The target was an archaeal M23 family metallopeptidase, possibly a single domain of it: MKKMFWPVPSTKKNVPKSKFKKGFGRNKEGGRFHCGTDILAKYGSNIIAIESGLIKNIFLFTYLELDQFNKYENTYAIAIQHEKGNYALYCELQKPKLKIGQKVKAGQLIGKVGRIFVHKPKHTMLHFEYHSKLPNSTTKWYKGKRPKSLLSSTKYLQCI

The starting binder was a nanobody, numbered sequentially like the target: QVQLVESGGGLVQAGGSLRLSCAASGFTIDFSLSRWYRQAPGKEREWVAAINGRPDRTYYADSVKGRFTISRDNAKNTVYLQMNSLKPEDTAVYYCNVIRVGPDVELLDYWGQGTQVTVSA

Here is the predicted structure of the unmutated complex.
Amino acid sequence: MKKMFWPVPSTKKNVPKSKFKKGFGRNKEGGRFHCGTDILAKYGSNIIAIESGLIKNIFLFTYLELDQFNKYENTYAIAIQHEKGNYALYCELQKPKLKIGQKVKAGQLIGKVGRIFVHKPKHTMLHFEYHSKLPNSTTKWYKGKRPKSLLSSTKYLQCI
Amino acid sequence: QVQLVESGGGLVQAGGSLRLSCAASGFTIDFSLSRWYRQAPGKEREWVAAINGRPDRTYYADSVKGRFTISRDNAKNTVYLQMNSLKPEDTAVYYCNVIRVGPDVELLDYWGQGTQVTVSA
């Protein structure tokens, strides 16, 4: 079996429990559910690929209108298709230095933990999601309506 | 050739509703950051709403929260702005904006030509 890596090497492996704070399936405001797992880590912490794969997309994940005081910065997400065909989304990153279409090896540095608030960062983290297909713009998890392509990031991370 | 075309604008009485559409061609809107802006005569263009590329997050200017809803339909390659409880202050040309992340992680910024919304008292 190929080795899998814990994606934030500066932290101890500790997978938040499903439906609990930071965990997959936790209730969110507005009747939404948490589509991934949050691994708390300091701004700028290294993020490495759990498995080898292909970068299928890079996109803006959180965006705030810049203000004249530069209080905010954008975060990015990287979608990597692993060899099994499923998609791992690494979210809330600083601007990646990798390219769409690039191959990555398990354990390769793929990014760094980003932040929204520049001068008083709140809890920073890797937000990790796992999918059987890349999410489209209409897929949301509301009570009773989990997208079929949305896989448990808890179960996936527990396999590391 | 990338193109964004807004539609759905018009004249409506205060309290009414309109649904704006922004149809993209030449690229797919999947994973794009999609936004609506508006510009009233003699004023600076102002941001109204955004939907992220995931998508799981929507963002609204304070002046429109609770009244406007941004959404998109990837099958139709279209971004929407549902505008309810319209006020005369919402009178403006509404512009669609889409930002893609290019192969070298550069931001590719596209604008439509706008659609007029007029809200009478």

Every structure, gain, loss and tie described here was a computational estimate, not a measurement.

## Mutant 1: positions 35 and 105

We began with R35->P and V105->A. In the binder's CDR1, R35 hydrogen-bonded to target Y63 and formed a salt bridge with E65. In CDR3, V105 rested against target I58, Y76 and K95.

According to the prediction, this mutant bound worse than the incumbent, our starting design. It had no reliable placement on the target. Lost charge pairing, a backbone strained by proline or thinner hydrophobic packing could each have contributed.

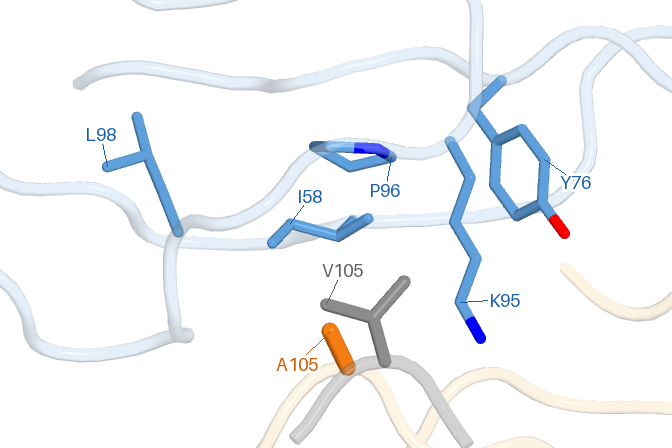
V105->A is shown with the old side chain gray, the new one orange, and target residues, including I58, Y76 and K95, blue. The close-ups each come from a single predicted structure, whose polar contacts are dashed; some don't hold up in repeat predictions, and the text doesn't count them.

## Mutant 2: positions 31 and 35

Next came F31->Q with R35->F. The ring of CDR1 residue F31 lay against target N57, F59, L134 and P135, while binder R35 paired with target E65.

The computed effect was to reduce binding relative to the incumbent. The docking was uncertain, but giving up both a hydrophobic ring and a salt bridge was plausibly costly.

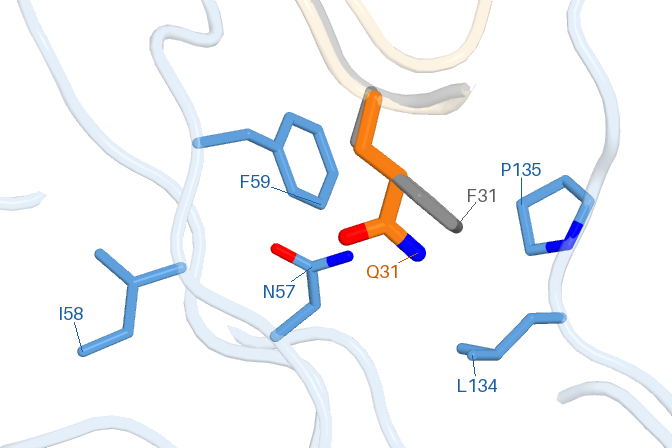
F31->Q is overlaid on the earlier pose, beside target N57, F59, L134 and P135.

## Mutant 3: position 31

F31->N, on its own, replaced the ring between target F59 and P135 with a small amide.

With it, the binder likely ranked below the incumbent. No trustworthy pose emerged, but this single substitution suggested that the largely nonpolar patch needed a bigger, more hydrophobic partner.

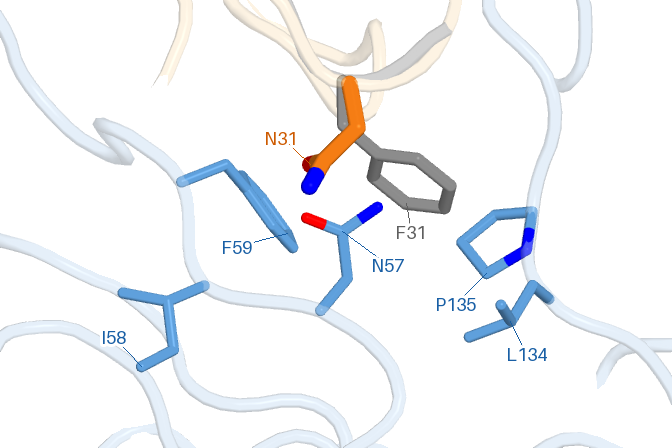
F31->N is overlaid on the earlier pose, near target F59, L134 and P135.

## Mutant 4: positions 31 and 57

F31->Y added a hydroxyl to that same ring and came with R57->H in CDR2. Binder R57 touched target T62 and paired with E92, while sitting near the like-charged K28.

The pair was predicted to bind more weakly than the incumbent. Its contacts could not be assigned with confidence, and neither substitution could be blamed individually.

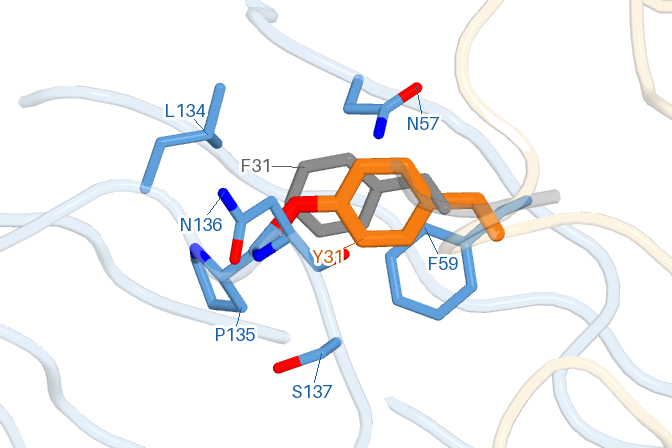
F31->Y appears among target N57, F59, P135 and N136.

## Mutant 5: positions 53, 59 and 102

This mutant combined G53->Y and Y59->E in CDR2 with G102->T in CDR3. Binder G53 grazed target F59 and L60, binder Y59 leaned on target L64, and binder G102 brushed target I100.

Together they lowered modelled binding relative to the incumbent, and left the pose unresolved. Perhaps the glycine sites lacked room, or glutamate suited a leucine neighbor poorly.

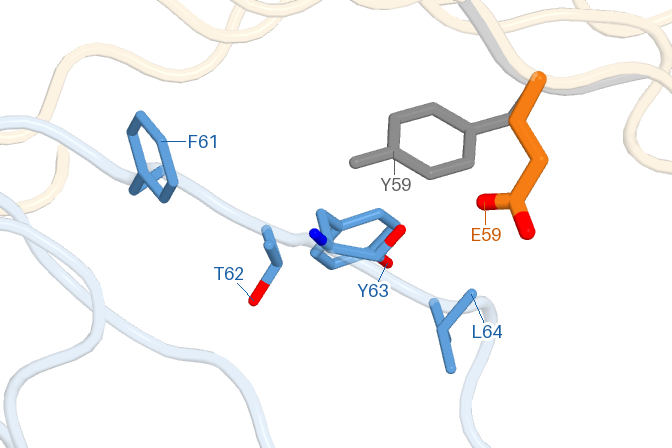
Y59->E is laid onto the earlier pose, beside target Y63 and L64.

## Mutant 6: positions 31, 53 and 102

Here F31->I, G53->H and G102->T replaced the ring beside target P135 and the two glycines skimming target L60 and I100.

This binder probably fell below the incumbent. Without a dependable structure, we could not separate the loss of a flat ring from crowding at the glycines.

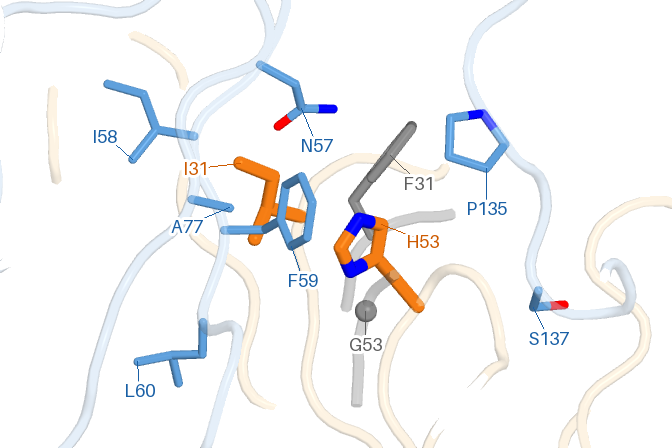
F31->I and G53->H are laid onto the earlier pose, near target F59, L60 and P135.

## Mutant 7: position 59

Y59->L exchanged the CDR2 tyrosine resting on target L64 for a leucine.

The prediction was weaker binding than the incumbent's, with no clear docking. Hydrophobicity alone apparently could not stand in for tyrosine here.

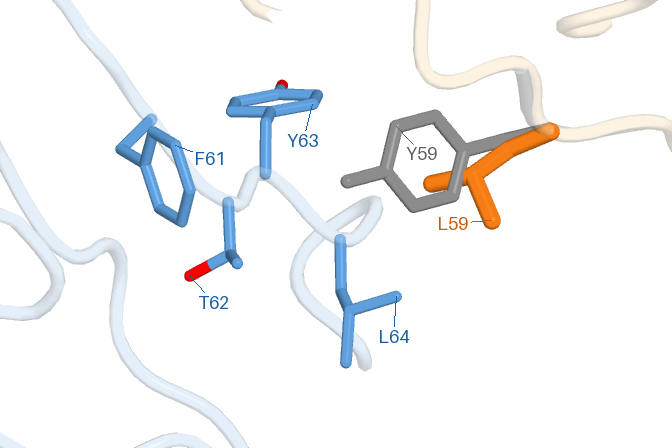
Y59->L is superimposed on the earlier pose, beside target Y63 and L64.

## Mutant 8: position 101

V101->R changed a CDR3 valine that nestled against target I58 and F59.

Its expected effect was to weaken binding relative to the incumbent. The model found no convincing arrangement, perhaps because a long, charged side chain fitted that hydrophobic surface poorly.

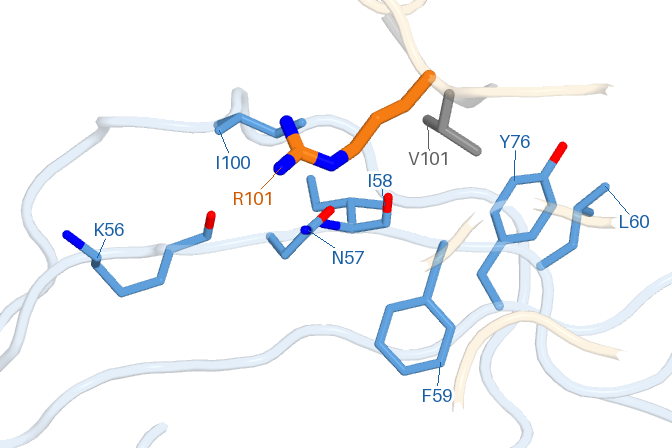
V101->R is superimposed on the earlier pose, near target I58, F59 and Y76.

## Mutant 9: positions 35, 54 and 104

R35->K, R54->Y and D104->N altered one salt-bridging residue in each CDR. Their partners had been target E65, E129 and K99, respectively, and R54 had also touched target F61 and P135.

With these substitutions, the binder likely ranked above the incumbent, and all three were carried forward. K35 kept the bridge to target E65, and N104 hydrogen-bonded to target K99. Y54 settled against target F59, L89 and P135 and hydrogen-bonded to E129 and H131. A ring with a polar tip seemed well matched to that mixed pocket, although its contribution was never isolated.

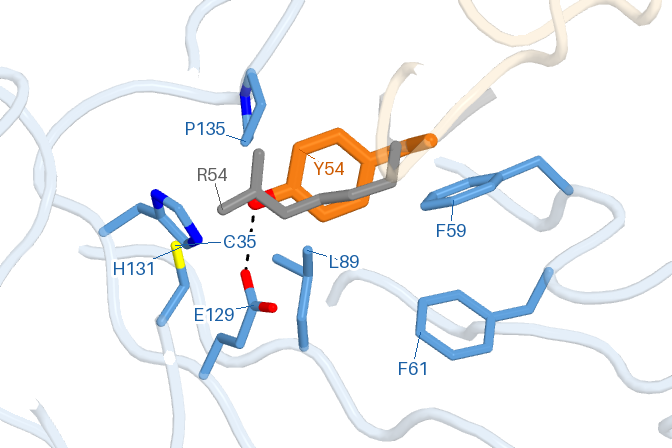
R54->Y is shown among target F59, L89, E129, H131 and P135.

## Mutant 10: position 57

R57->Y removed a positive CDR2 charge that lay close to target K28.

According to the prediction, this mutant bound about as well as the incumbent, and it was not kept. Y57 hydrogen-bonded to target K28 and binder Y54 gained contacts with target S137 through T139, while binder F31 lost target L134. These changes may have offset one another.

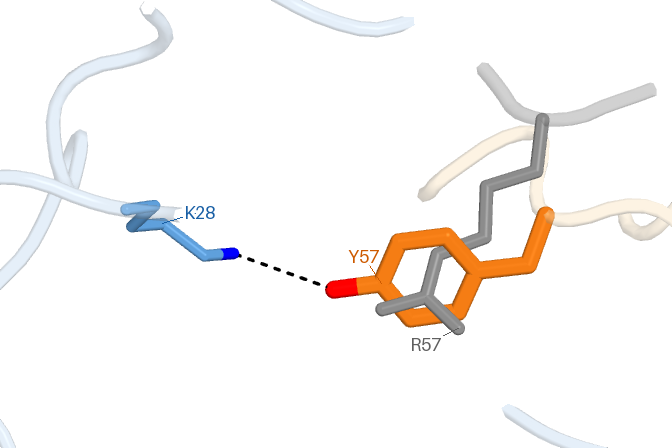
R57->Y is shown beside target K28.

## Mutant 11: position 52

N52->M replaced a CDR2 asparagine that now lay against target Y63.

The computed effect was to improve binding, and this mutant became the incumbent. M52 contacted target L60 and T62. A flexible, nonpolar side chain probably suited this rather hydrophobic stretch better than an amide did.

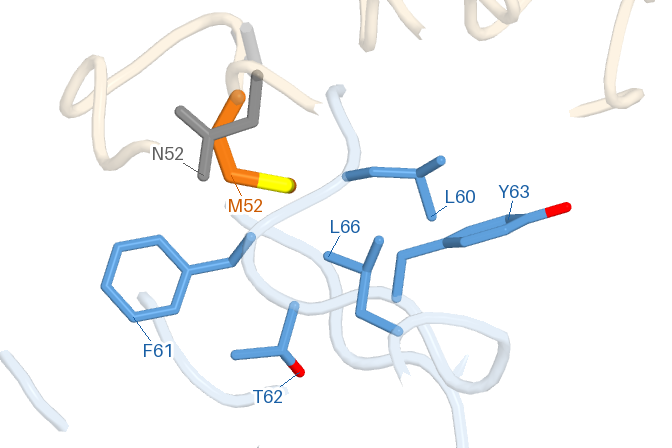
N52->M appears with target L60, T62, Y63 and L66.

## Mutant 12: position 56

D56->W changed a CDR2 aspartate that touched target S137 and formed a salt bridge with K140.

The binder likely ranked alongside the incumbent, so D56 stayed. The tryptophan lay against target K140, perhaps recovering through packing what it surrendered in charge attraction.

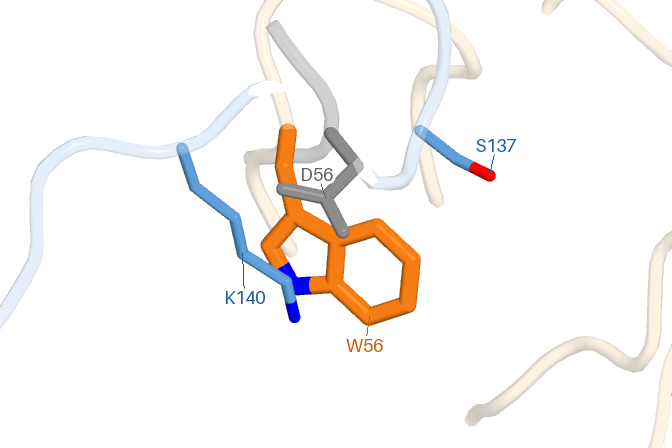
D56->W appears beside target S137 and K140.

## Mutant 13: position 104

N104->V swapped the CDR3 amide resting on target K99 for a small hydrophobic group.

Predicted binding was about the same as the incumbent's, and N104 remained. Valine touched the same lysine, suggesting that this contact did not need a polar group.

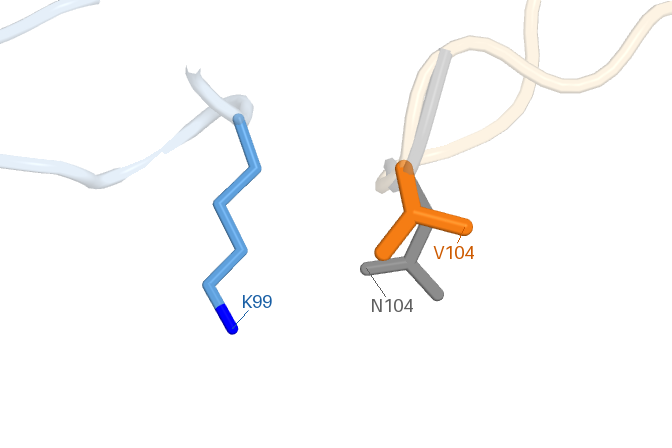
N104->V is shown next to target K99.

## Mutant 14: position 102

G102->R placed an arginine where the CDR3 glycine had only just reached target I100.

This sharply reduced modelled binding relative to the incumbent, and no credible pose remained. Like the threonine-bearing mutants, it was consistent with a need for glycine's small size or backbone freedom.

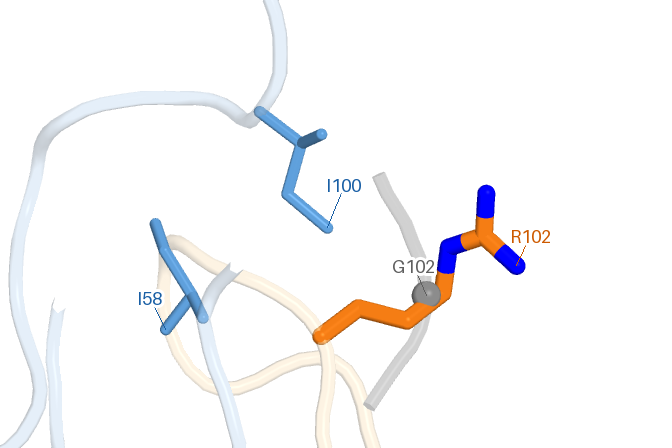
G102->R is overlaid on the earlier pose, near target I58 and I100.

## Mutant 15: positions 31 and 57

F31->Y and R57->Y now came together. F31 sat on target N57, F59, L134 and P135, while binder R57 at this stage hydrogen-bonded to the backbone of target F61.

With both, the binder likely outranked the incumbent, and took its place. Y31 kept target N57 and F59, added N136 and hydrogen-bonded to the backbone of P135. Y57 lay against target R32 and K140. Nearby, binder P55 and D56 gained contacts, while binder N104 let go of target K99.

Remember that F31->Y had lost alongside R57->H, and R57->Y alone had tied, both in earlier backgrounds. The benefit may therefore have depended on the pairing or on the substitutions adopted since.

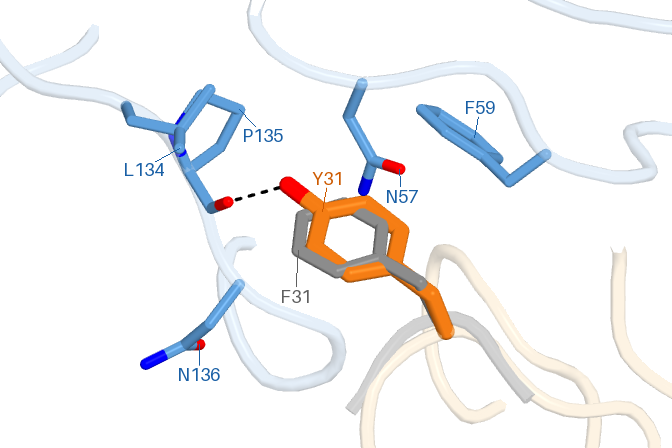
F31->Y is shown among target N57, F59, P135 and N136.

## Mutant 16: positions 30 and 59

D30->N came with Y59->N. In CDR1, D30 touched target N136 and hydrogen-bonded to the backbone and side chain of S137. Binder Y59 by now only grazed target R32.

The prediction was far weaker binding than the incumbent's. N30 kept both hydrogen bonds and N59 skimmed target L66 and D67, while binder Y31 and Y54 lost target N136. These modest shifts did not explain so large a drop.

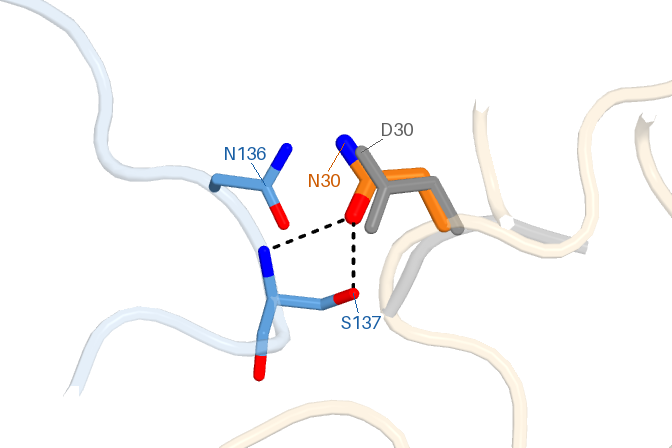
D30->N appears beside target N136 and S137.

## Mutant 17: positions 31, 53 and 57

Y31->P, G53->S and Y57->S changed the ring bonded to target P135, a glycine whose backbone hydrogen-bonded to target Y63, and the ring against target R32 and K140.

They greatly reduced computed binding relative to the incumbent. P31 retained only target F59, S53 hydrogen-bonded to target T138 instead, and S57 had no stable partner. Losing two rings was a plausible cause, though altered loop shapes could also have mattered.

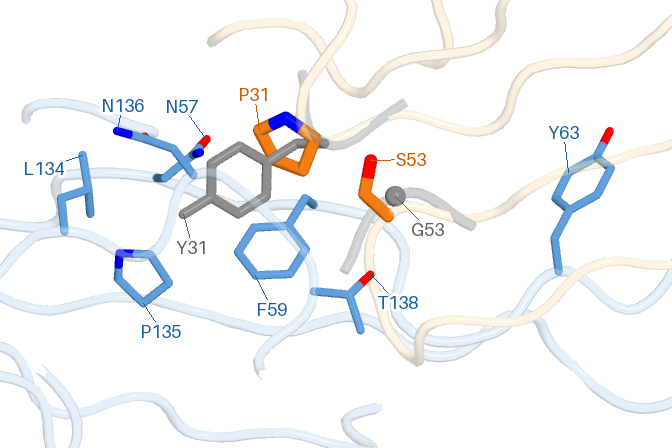
Y31->P and G53->S are shown with target F59, Y63, P135 and T138.

## What the predictions favored

The best design was mutant 15, predicted to bind far better than the start. It carried F31->Y, R35->K, N52->M, R54->Y, R57->Y and D104->N.

Its sequence was: QVQLVESGGGLVQAGGSLRLSCAASGFTIDYSLSKWYRQAPGKEREWVAAIMGYPDYTYYADSVKGRFTISRDNAKNTVYLQMNSLKPEDTAVYYCNVIRVGPNVELLDYWGQGTQVTVSA

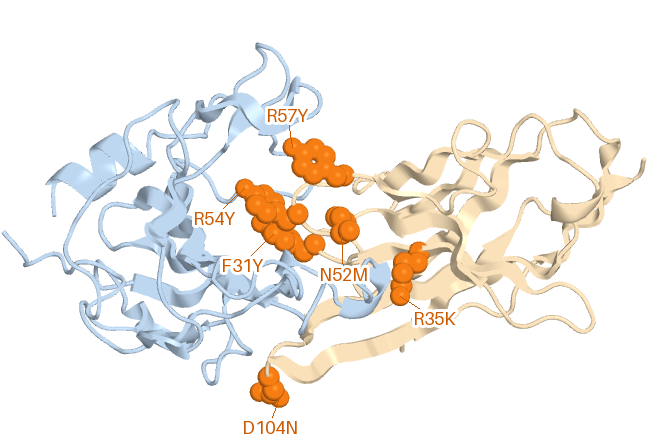
The whole final complex is shown with the target pale blue, the binder pale orange and the substituted side chains as orange spheres.

So what did this target want? The predictions favored tyrosines on the binder: Y54 reaching target E129 and H131, Y31 spanning target F59 and P135, and Y57 against target R32 and K140, although each was adopted alongside other substitutions. They also favored nonpolar side chains on the hydrophobic surface, with binder M52 ending up against target Y63 and L66, and binder V101 and V105 covering target I58 and Y76. Binder D30 and D56 supplied hydrogen bonds to target S137.

Binder positions 56 and 104 each tolerated quite different chemistry. The predictions argued against a small polar residue at 31, arginine at 101 or 102, and leucine at 59. More broadly, every mutant that removed the ring at 31 or 59, the positive charge at 35, or the glycine at 53 or 102 was predicted to bind worse. Many of those changes came in combinations, but keeping these features was the safer choice.